Designing a small binder for a mite LC3-like protein

A surface that mixes oily side chains with positive charges poses an awkward chemical problem. A binder has to cover the oily parts without stranding charges or backbone groups that were comfortable in water. The site here, on the microtubule-associated proteins 1A/1B light chain 3A-like protein of the mite Panonychus citri, spreads such a mixture across helices, loops and strands.

The target sequence: MDKQNFEFKRNLTFDERQKQSQSMRRLYSDKTPIIIEKYRSEKQLPIIDRNRYLVPQHLPCSKLVEIVRRRLTLHPSYALFLLAGGKSLVSNSKSVGQVAEQFRDPDGFLYIVYASQETFG

The starting binder, a 93-residue miniprotein: SLLKGKISKKEFIEALAKRVEDYLEFVKVQILNKKETKEIVEKLEKLKEVLKTKDIEKIIKAREELVEVFKKQSGTENAVKELEELYERYKGQ

Structure prediction before any mutation:
Amino acid sequence: MDKQNFEFKRNLTFDERQKQSQSMRRLYSDKTPIIIEKYRSEKQLPIIDRNRYLVPQHLPCSKLVEIVRRRLTLHPSYALFLLAGGKSLVSNSKSVGQVAEQFRDPDGFLYIVYASQETFG
Amino acid sequence: SLLKGKISKKEFIEALAKRVEDYLEFVKVQILNKKETKEIVEKLEKLKEVLKTKDIEKIIKAREELVEVFKKQSGTENAVKELEELYERYKGQ
Repeated sequence: MDKQNFEFKRNLTFDERQKQSQSMRRLYSDKTPIIIEKYRSEKQLPIIDRNRYLVPQHLPCSKLVEIVRRRLTLHPSYALFLLAGGKSLVSNSKSVGQVAEQFRDPDGFLYIVYASQETFG
Repeated sequence: SLLKGKISKKEFIEALAKRVEDYLEFVKVQILNKKETKEIVEKLEKLKEVLKTKDIEKIIKAREELVEVFKKQSGTENAVKELEELYERYKGQ
């Protein structure tokens, strides 16, 4: 069972989420709808300004990590990890599109959590 | 949403306005801010304002400008198709 209870999934039904991801793809066929939320037990990092994004499918995962760091306005001393399907994206050589092919939810969104520690489990 | 069959001027304006609002929402959620995104936003905002006038000739012109800007970007084929199909339903032979 997925231990993360995304606010996006709590606030919307599957059909509503699926309609949103389909509608987002109607504008840009080469981008991936993504949900980015704070890991449920994370206590040191701020809440991101929004949780729903369109991300170029060719964007390297390393660049996504950098962009999220900037959106959180983190001091350089803070560690930041992004995870999809329980696997870290920090040292991942794949693009966002490749990660989505592997871990995309049936509702059409790729779900990502961020944390100050790499989570195991 | 896709509309089937011919539509009136009022229906065209209302459907186009709804589509413009959807596109504006989704342009805002892009994680990267590109030069081309600014041009699309400019044309969307122009069309949004022109739609308020209900002036069909100006609306058609602003729609064409938006379509041309979409065509300059990769990955916008579905948006272009949707806008052209909506227009053809209004213009309808």

All structures and outcomes here are model predictions, and experiments might show different effects on binding. Each design was compared with its parent, the best design up to that point, and edits were carried forward only when it ranked higher.

In the starting model, the binder's first helix lay against the target's Ser23, Met24 and Leu27. The binder's Val29 and Ile31 made backbone hydrogen bonds with the target's strand at Leu54, while its Ile31 and Leu32 packed on the target's Ile67. A later loop and the fourth helix of the binder met target residues Arg26 to Ser29.

The first design changed the binder's Arg19 to Gln and Lys28 to Phe, and it ranked lower. Both original residues sat in the first helix near like charges, Arg19 close to the target's Arg26 and Lys28 grazing its Arg50. Removing those charges might have eased repulsion, but the variant could not be placed reliably on the target, leaving the result unexplained.

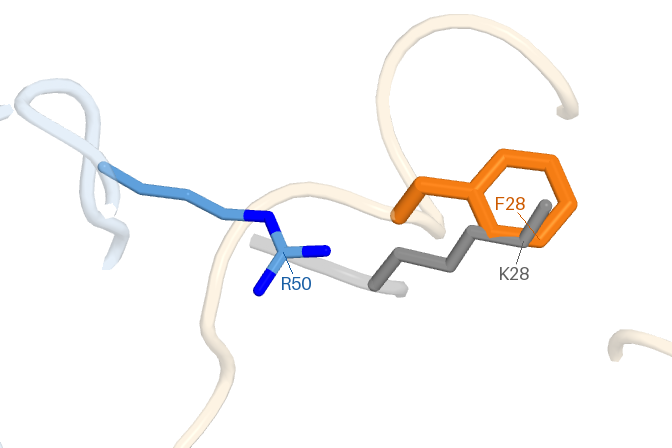
Lys28 to Phe beside the target's Arg50, with the old side chain in gray, the new one in orange and target residues in blue. Only one of the repeated predictions is pictured each time, with dashes for its possible hydrogen bonds; the text goes by what most predictions agree on, which may be fewer bonds.

Changing Val27 to Trp and Lys28 to Asn gave a far poorer predicted binder. The valine had only brushed the target's Leu27 and Tyr28, and the lysine its Arg50. Tryptophan may have been too bulky for this part of the first helix, though with two edits and no dependable pose, that remained a guess.

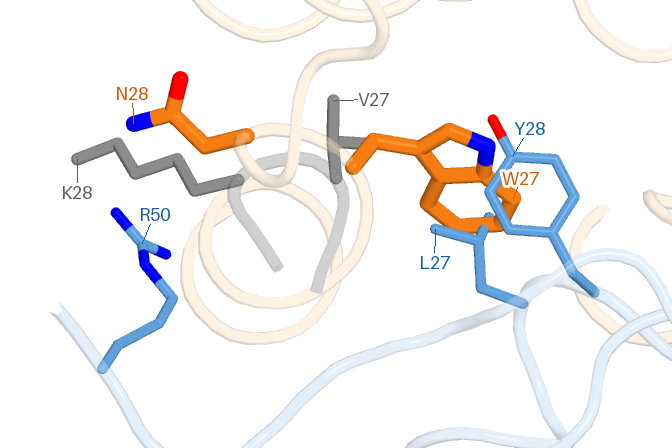
Val27 to Trp and Lys28 to Asn, laid onto the parent's pose, near the target's Leu27, Tyr28 and Arg50.

The pairing of Asp22 to Glu with Thr76 to Leu was predicted to boost binding. In the first helix, Asp22 had made no lasting contact, whereas the longer glutamate reached the target's Arg26 for a salt bridge and its Ser23 for a hydrogen bond. In the later loop, Thr76 had packed on the target's Tyr28, and leucine covered its Leu27 too. Either edit could have outweighed the loss of hydrogen bonds from the binder's Gln30 and Gln73 to that tyrosine. This design became the parent.

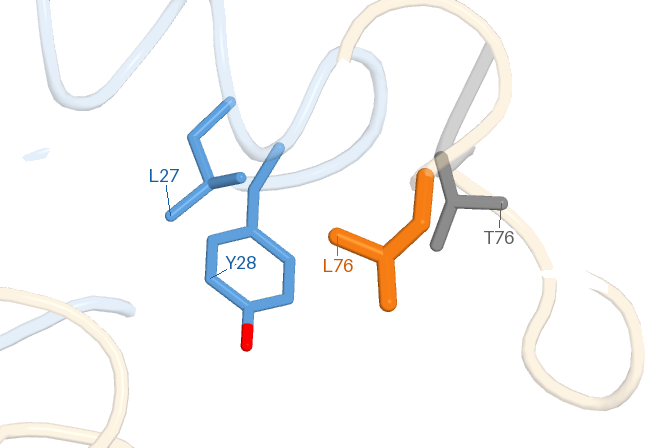
Thr76 to Leu beside the target's Leu27 and Tyr28.

With Gln30 to Val and Ile31 to Asp, the design ranked far worse. These residues lay in the loop after the first helix. Gln30 had hydrogen-bonded to the target's Lys31 and packed on its Tyr28 and Leu54, while Ile31 had nestled against its Tyr53, Val55 and Ile67. No trustworthy pose emerged. Burying an aspartate among those nonpolar groups would probably be costly, although the valine may have contributed.

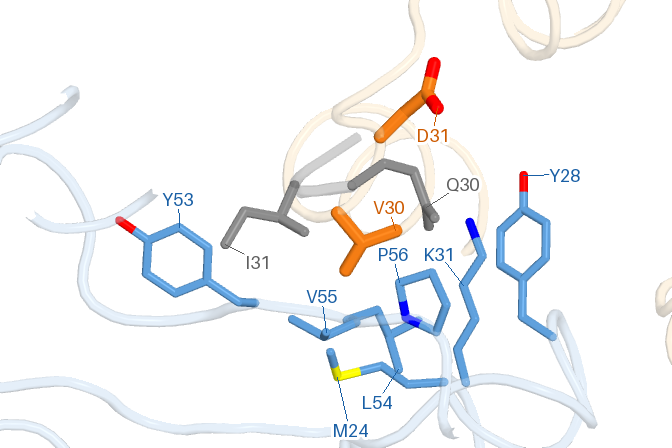
Gln30 to Val and Ile31 to Asp, with target residues including Tyr28, Lys31, Tyr53, Leu54 and Val55.

Phe26 to Ala, on its own, was predicted to be beneficial. The ring had projected from the first helix onto the target's Ser23 and Met24, and alanine touched its Leu27 instead. Meanwhile, the binder's Tyr23 gained packing on the target's Arg26, and its Gln30 recovered the hydrogen bond to the target's Tyr28. A smaller side chain may have let the helix settle more comfortably, despite offering less oily surface. The alanine was kept in the new parent.

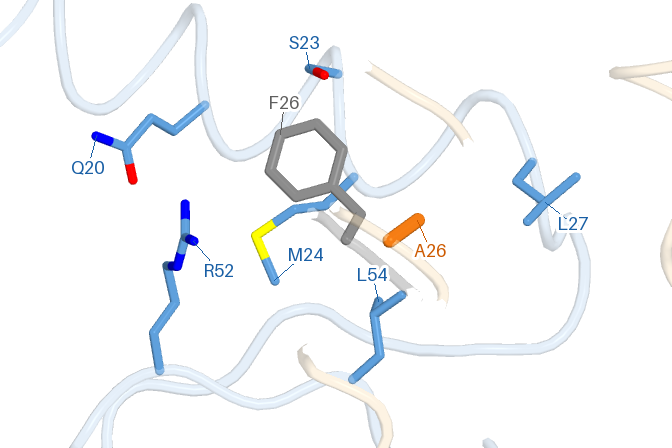
Phe26 to Ala among target residues including Ser23, Met24 and Leu27.

Next came Glu22 to Arg with Gly75 to Leu, a combination that ranked much lower. Arginine still touched the target's Ser23, but it replaced the salt bridge to the target's Arg26 with a like charge. In the later loop, glycine had hydrogen-bonded through its backbone to the target's Ser29, and leucine made no lasting contact. The binder's Phe70 and Ala79 also came off the target's Leu27. Both repulsion and a distorted loop were plausible causes.

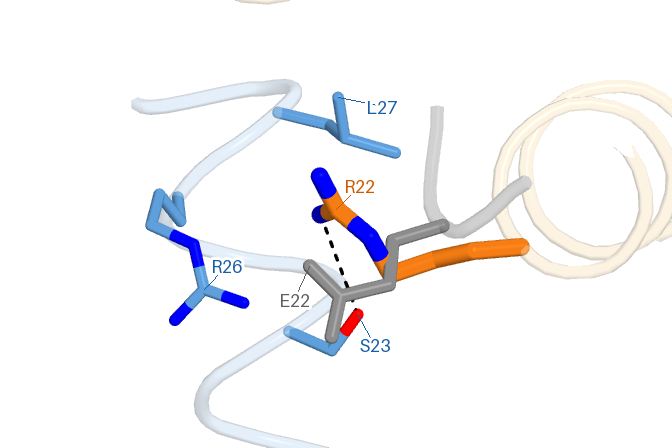
Glu22 to Arg near the target's Ser23, Arg26 and Leu27.

The single edit Glu82 to Lys was predicted to diminish binding sharply. From the fourth helix, glutamate had rested against the target's Arg26, while lysine held no stable contact, probably because the two positive groups repelled each other. The effects spread across the interface, with the binder's Val29 losing its backbone hydrogen bond to the target's Leu54 and its Gln30 gaining one.

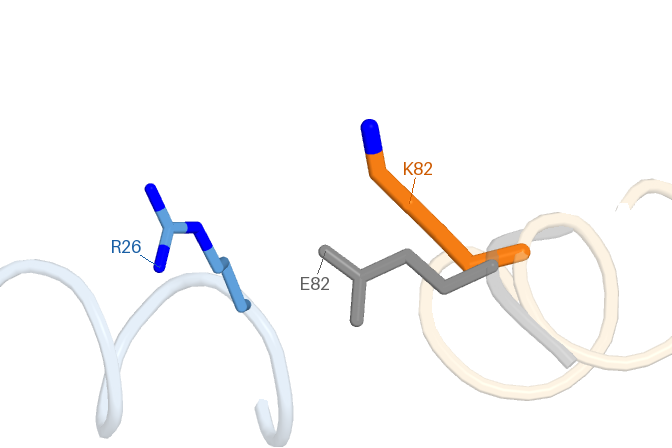
Glu82 to Lys near the target's Arg26.

A design carrying Val27 to Phe and Leu32 to Thr was a much poorer predicted binder. Phenylalanine packed on the target's Leu27 and Tyr28, which valine had only skimmed, but the binder's Gln30 lost its hydrogen bond to that tyrosine. In the loop, the small, polar threonine scarcely reached the target's Pro56 and Ile67, where leucine had packed. Crowding at one position, lost nonpolar contact at the other, or both could have been responsible.

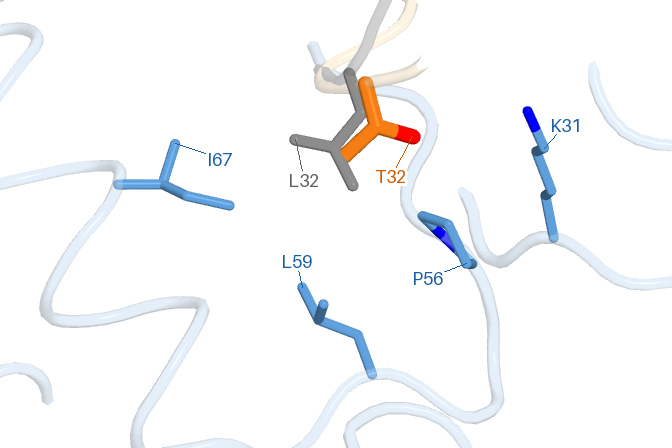
Leu32 to Thr with the target's Lys31, Pro56, Leu59 and Ile67.

Leu76 to Asp was predicted to be roughly neutral. This loop position traded packing on the target's Leu27 and Tyr28 for a hydrogen bond to the tyrosine, and the binder's Asn78 gained one to the backbone of the target's Arg26. The polar contacts apparently made up for the oily ones, suggesting that position 76 accepted either chemistry. The parent retained leucine.

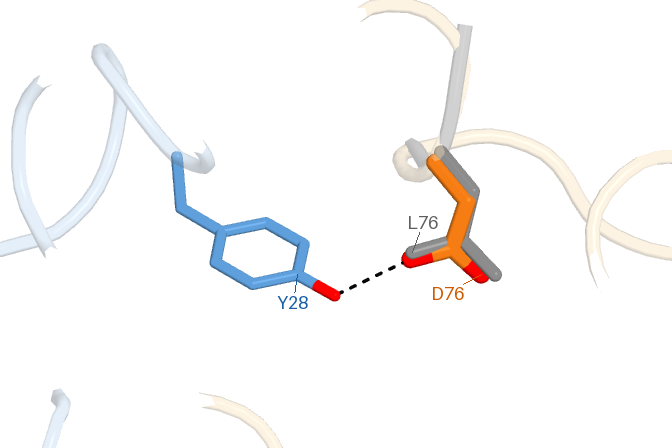
Leu76 to Asp beside the target's Tyr28, with the old binder laid onto the new pose.

Changing only Gln30 to Glu made the design rank far lower. Glutamine had hydrogen-bonded to the target's Tyr28 and Lys31. Glutamate instead formed a salt bridge with its Arg71, packed on its Tyr53 and made backbone hydrogen bonds to its Arg52 and Leu54. The binder's Ile31 lost a backbone hydrogen bond to that same Arg71. The new charge seemed to have pulled the loop into a less favorable arrangement, even with a salt bridge to show for it.

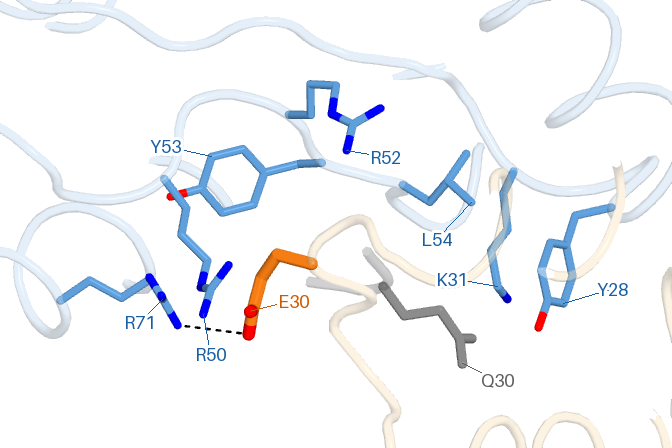
Gln30 to Glu among target residues including Tyr28, Lys31, Arg52, Tyr53, Leu54 and Arg71.

Ala79 to Gly together with Glu82 to Asp produced a better predicted binder. Both edits shortened side chains in the fourth helix. Alanine had packed on the target's Leu27, while glycine made backbone hydrogen bonds with its Arg26 and Leu27. Aspartate kept the negative charge and the packing against that arginine. The binder's Glu77 and Asn78 also gained hydrogen bonds, involving the target's Ser29 and Arg25 respectively. The helix may have been able to approach more closely, though neither edit was tested alone. Both passed into the new parent.

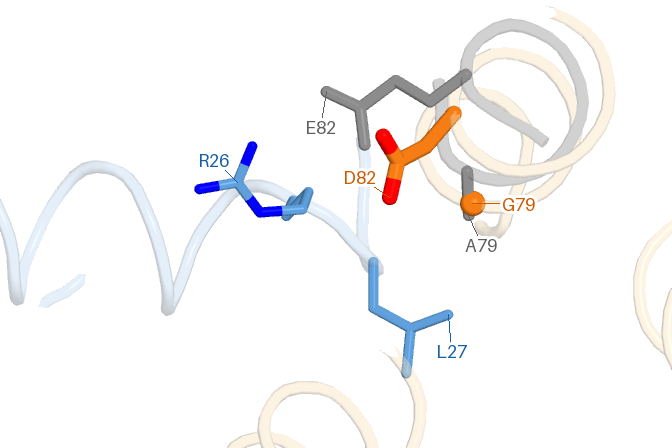
Ala79 to Gly and Glu82 to Asp beside the target's Arg26 and Leu27.

The design with Gln30 to Ala and Ile40 to Leu ranked worse. Alanine packed on the target's Tyr28, Lys31 and Leu54 but could not make glutamine's side-chain hydrogen bonds. The binder's Ile31 lost its hydrogen bond to the target's Arg71, and its Leu32 left the target's Ile67. Position 40, in the second helix, only grazed the target's Tyr28 with either residue, so the loop edit looked the likelier cause.

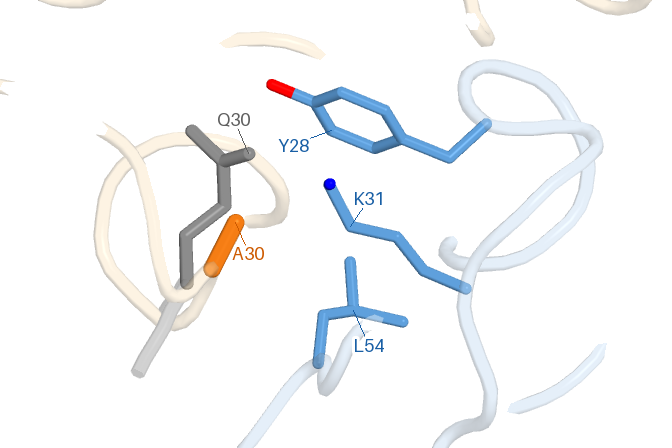
Gln30 to Ala in the design that also carried Ile40 to Leu, with the target's Tyr28, Lys31 and Leu54.

Ser74 to Gly left the ranking essentially unchanged. In the parent, this loop serine had only a glancing contact with the target's Asp30, and glycine had no persistent one. The side chain appeared to contribute little, and the parent stayed as it was.

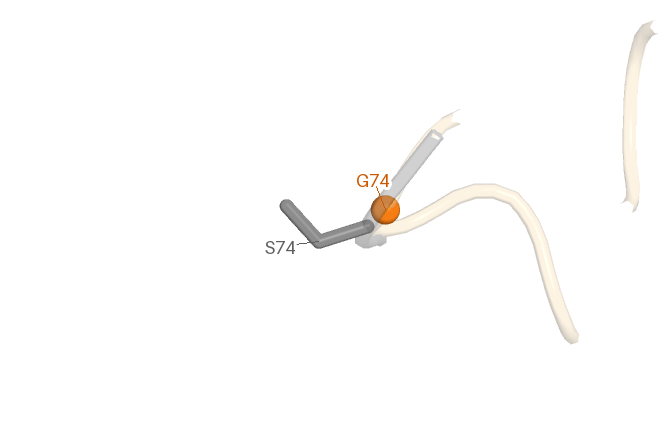
Ser74 to Gly, with no target residue close enough to be drawn.

Combining Gln30 to Ala with Val50 to Ala was predicted to be deleterious. Position 50, in the second helix, stayed clear of the target, although an effect on the binder's own fold was possible. Alanine at position 30 again gave up the hydrogen bonds to the target's Tyr28 and Lys31, and the neighboring residues again lost their hold on its Arg71 and Ile67.

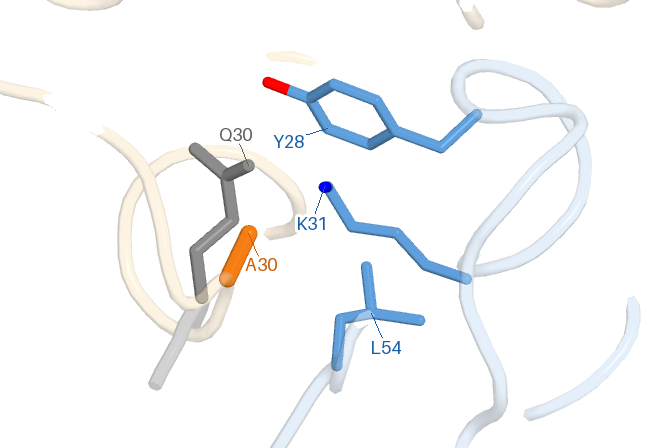
Gln30 to Ala in the design that also carried Val50 to Ala, with the target's Tyr28, Lys31 and Leu54.

When Gln30 to Ala was paired with Phe70 to Met, the result was a poorer predicted binder. The phenylalanine in the third helix had packed on the target's Leu27, which the flexible methionine hardly touched. That may have added to the cost, but the same loop contacts with the target's Tyr28, Lys31, Ile67 and Arg71 were disrupted as well.

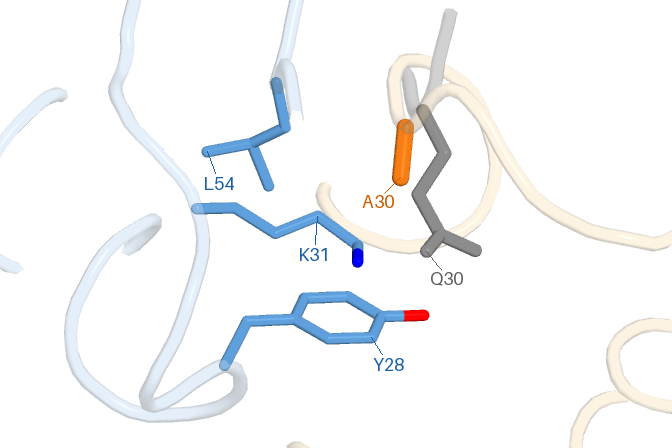
Gln30 to Ala in the design that also carried Phe70 to Met, with the target's Tyr28, Lys31 and Leu54.

Val29 to Ile alongside Gln30 to Ala ranked lower. At the end of the first helix, isoleucine preserved the backbone hydrogen bond to the target's Leu54 and packed on its Met24 and Arg52 in place of its Tyr53. The glutamine's hydrogen bonds disappeared once more, as did the loop's links to the target's Ile67 and Arg71. Alanine at position 30 was never isolated, but the same losses with different companion edits suggested that glutamine helped position the whole loop.

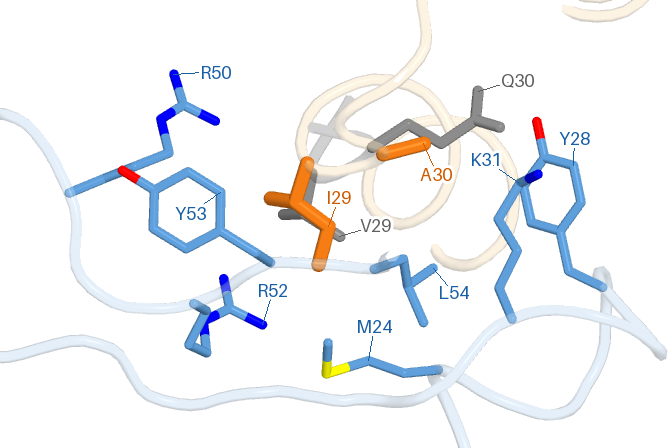
Val29 to Ile and Gln30 to Ala, with target residues including Met24, Tyr28, Lys31, Arg52 and Leu54.

Gln30 to Thr with Gly75 to Trp was predicted to diminish binding greatly. The glutamine had bonded to the target's Tyr28 and Lys31, and the glycine to the backbone of its Ser29. The variant's placement was too uncertain to interpret. Threonine may have been too short to replace the amide, and tryptophan too large for the closely fitting loop.

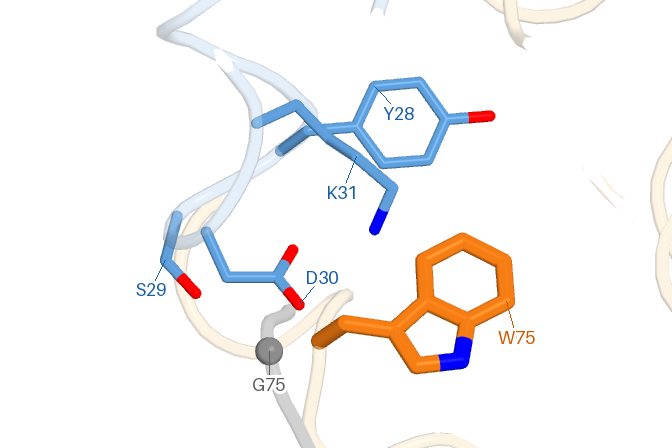
Gly75 to Trp near the target's Tyr28, Ser29, Asp30 and Lys31.

The best design overall carried Asp22 to Glu, Phe26 to Ala, Thr76 to Leu, Ala79 to Gly and Glu82 to Asp. It ranked far higher than the start, and its interface was predicted with confidence.

Its sequence: SLLKGKISKKEFIEALAKRVEEYLEAVKVQILNKKETKEIVEKLEKLKEVLKTKDIEKIIKAREELVEVFKKQSGLENGVKDLEELYERYKGQ

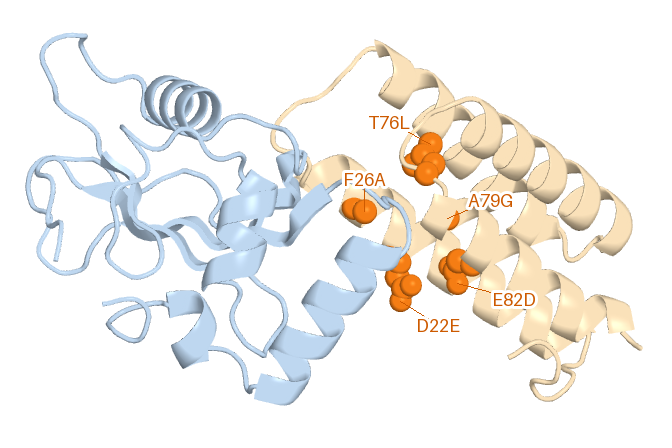
The whole final complex, with the target in pale blue, the binder in pale orange and side chains that differ from the start as orange spheres.

For this target, the predictions favored a binder that paired its backbone with the target's Leu54 and placed branched, nonpolar side chains at binder positions 29, 31 and 32, against the target's Tyr53, Val55 and Ile67. At binder position 30 they favored glutamine, whose neutral amide bonded to the target's Tyr28 and Lys31. Around the target's Arg26 they preferred acidic residues at binder positions 22 and 82, and the binder's Tyr23 and Phe70 covered the neighboring leucine.

Small residues were favored where the binder came close, with alanine at position 26 and, on evidence from paired edits, glycine at 75 and 79. Binder positions 74 and 76 were more forgiving. The predictions argued most directly against a positive charge at binder position 82 or a negative one at 30. With less certainty, they also discouraged arginine at 22, bulky side chains at 27 or 75, and polar replacements at 31 or 32.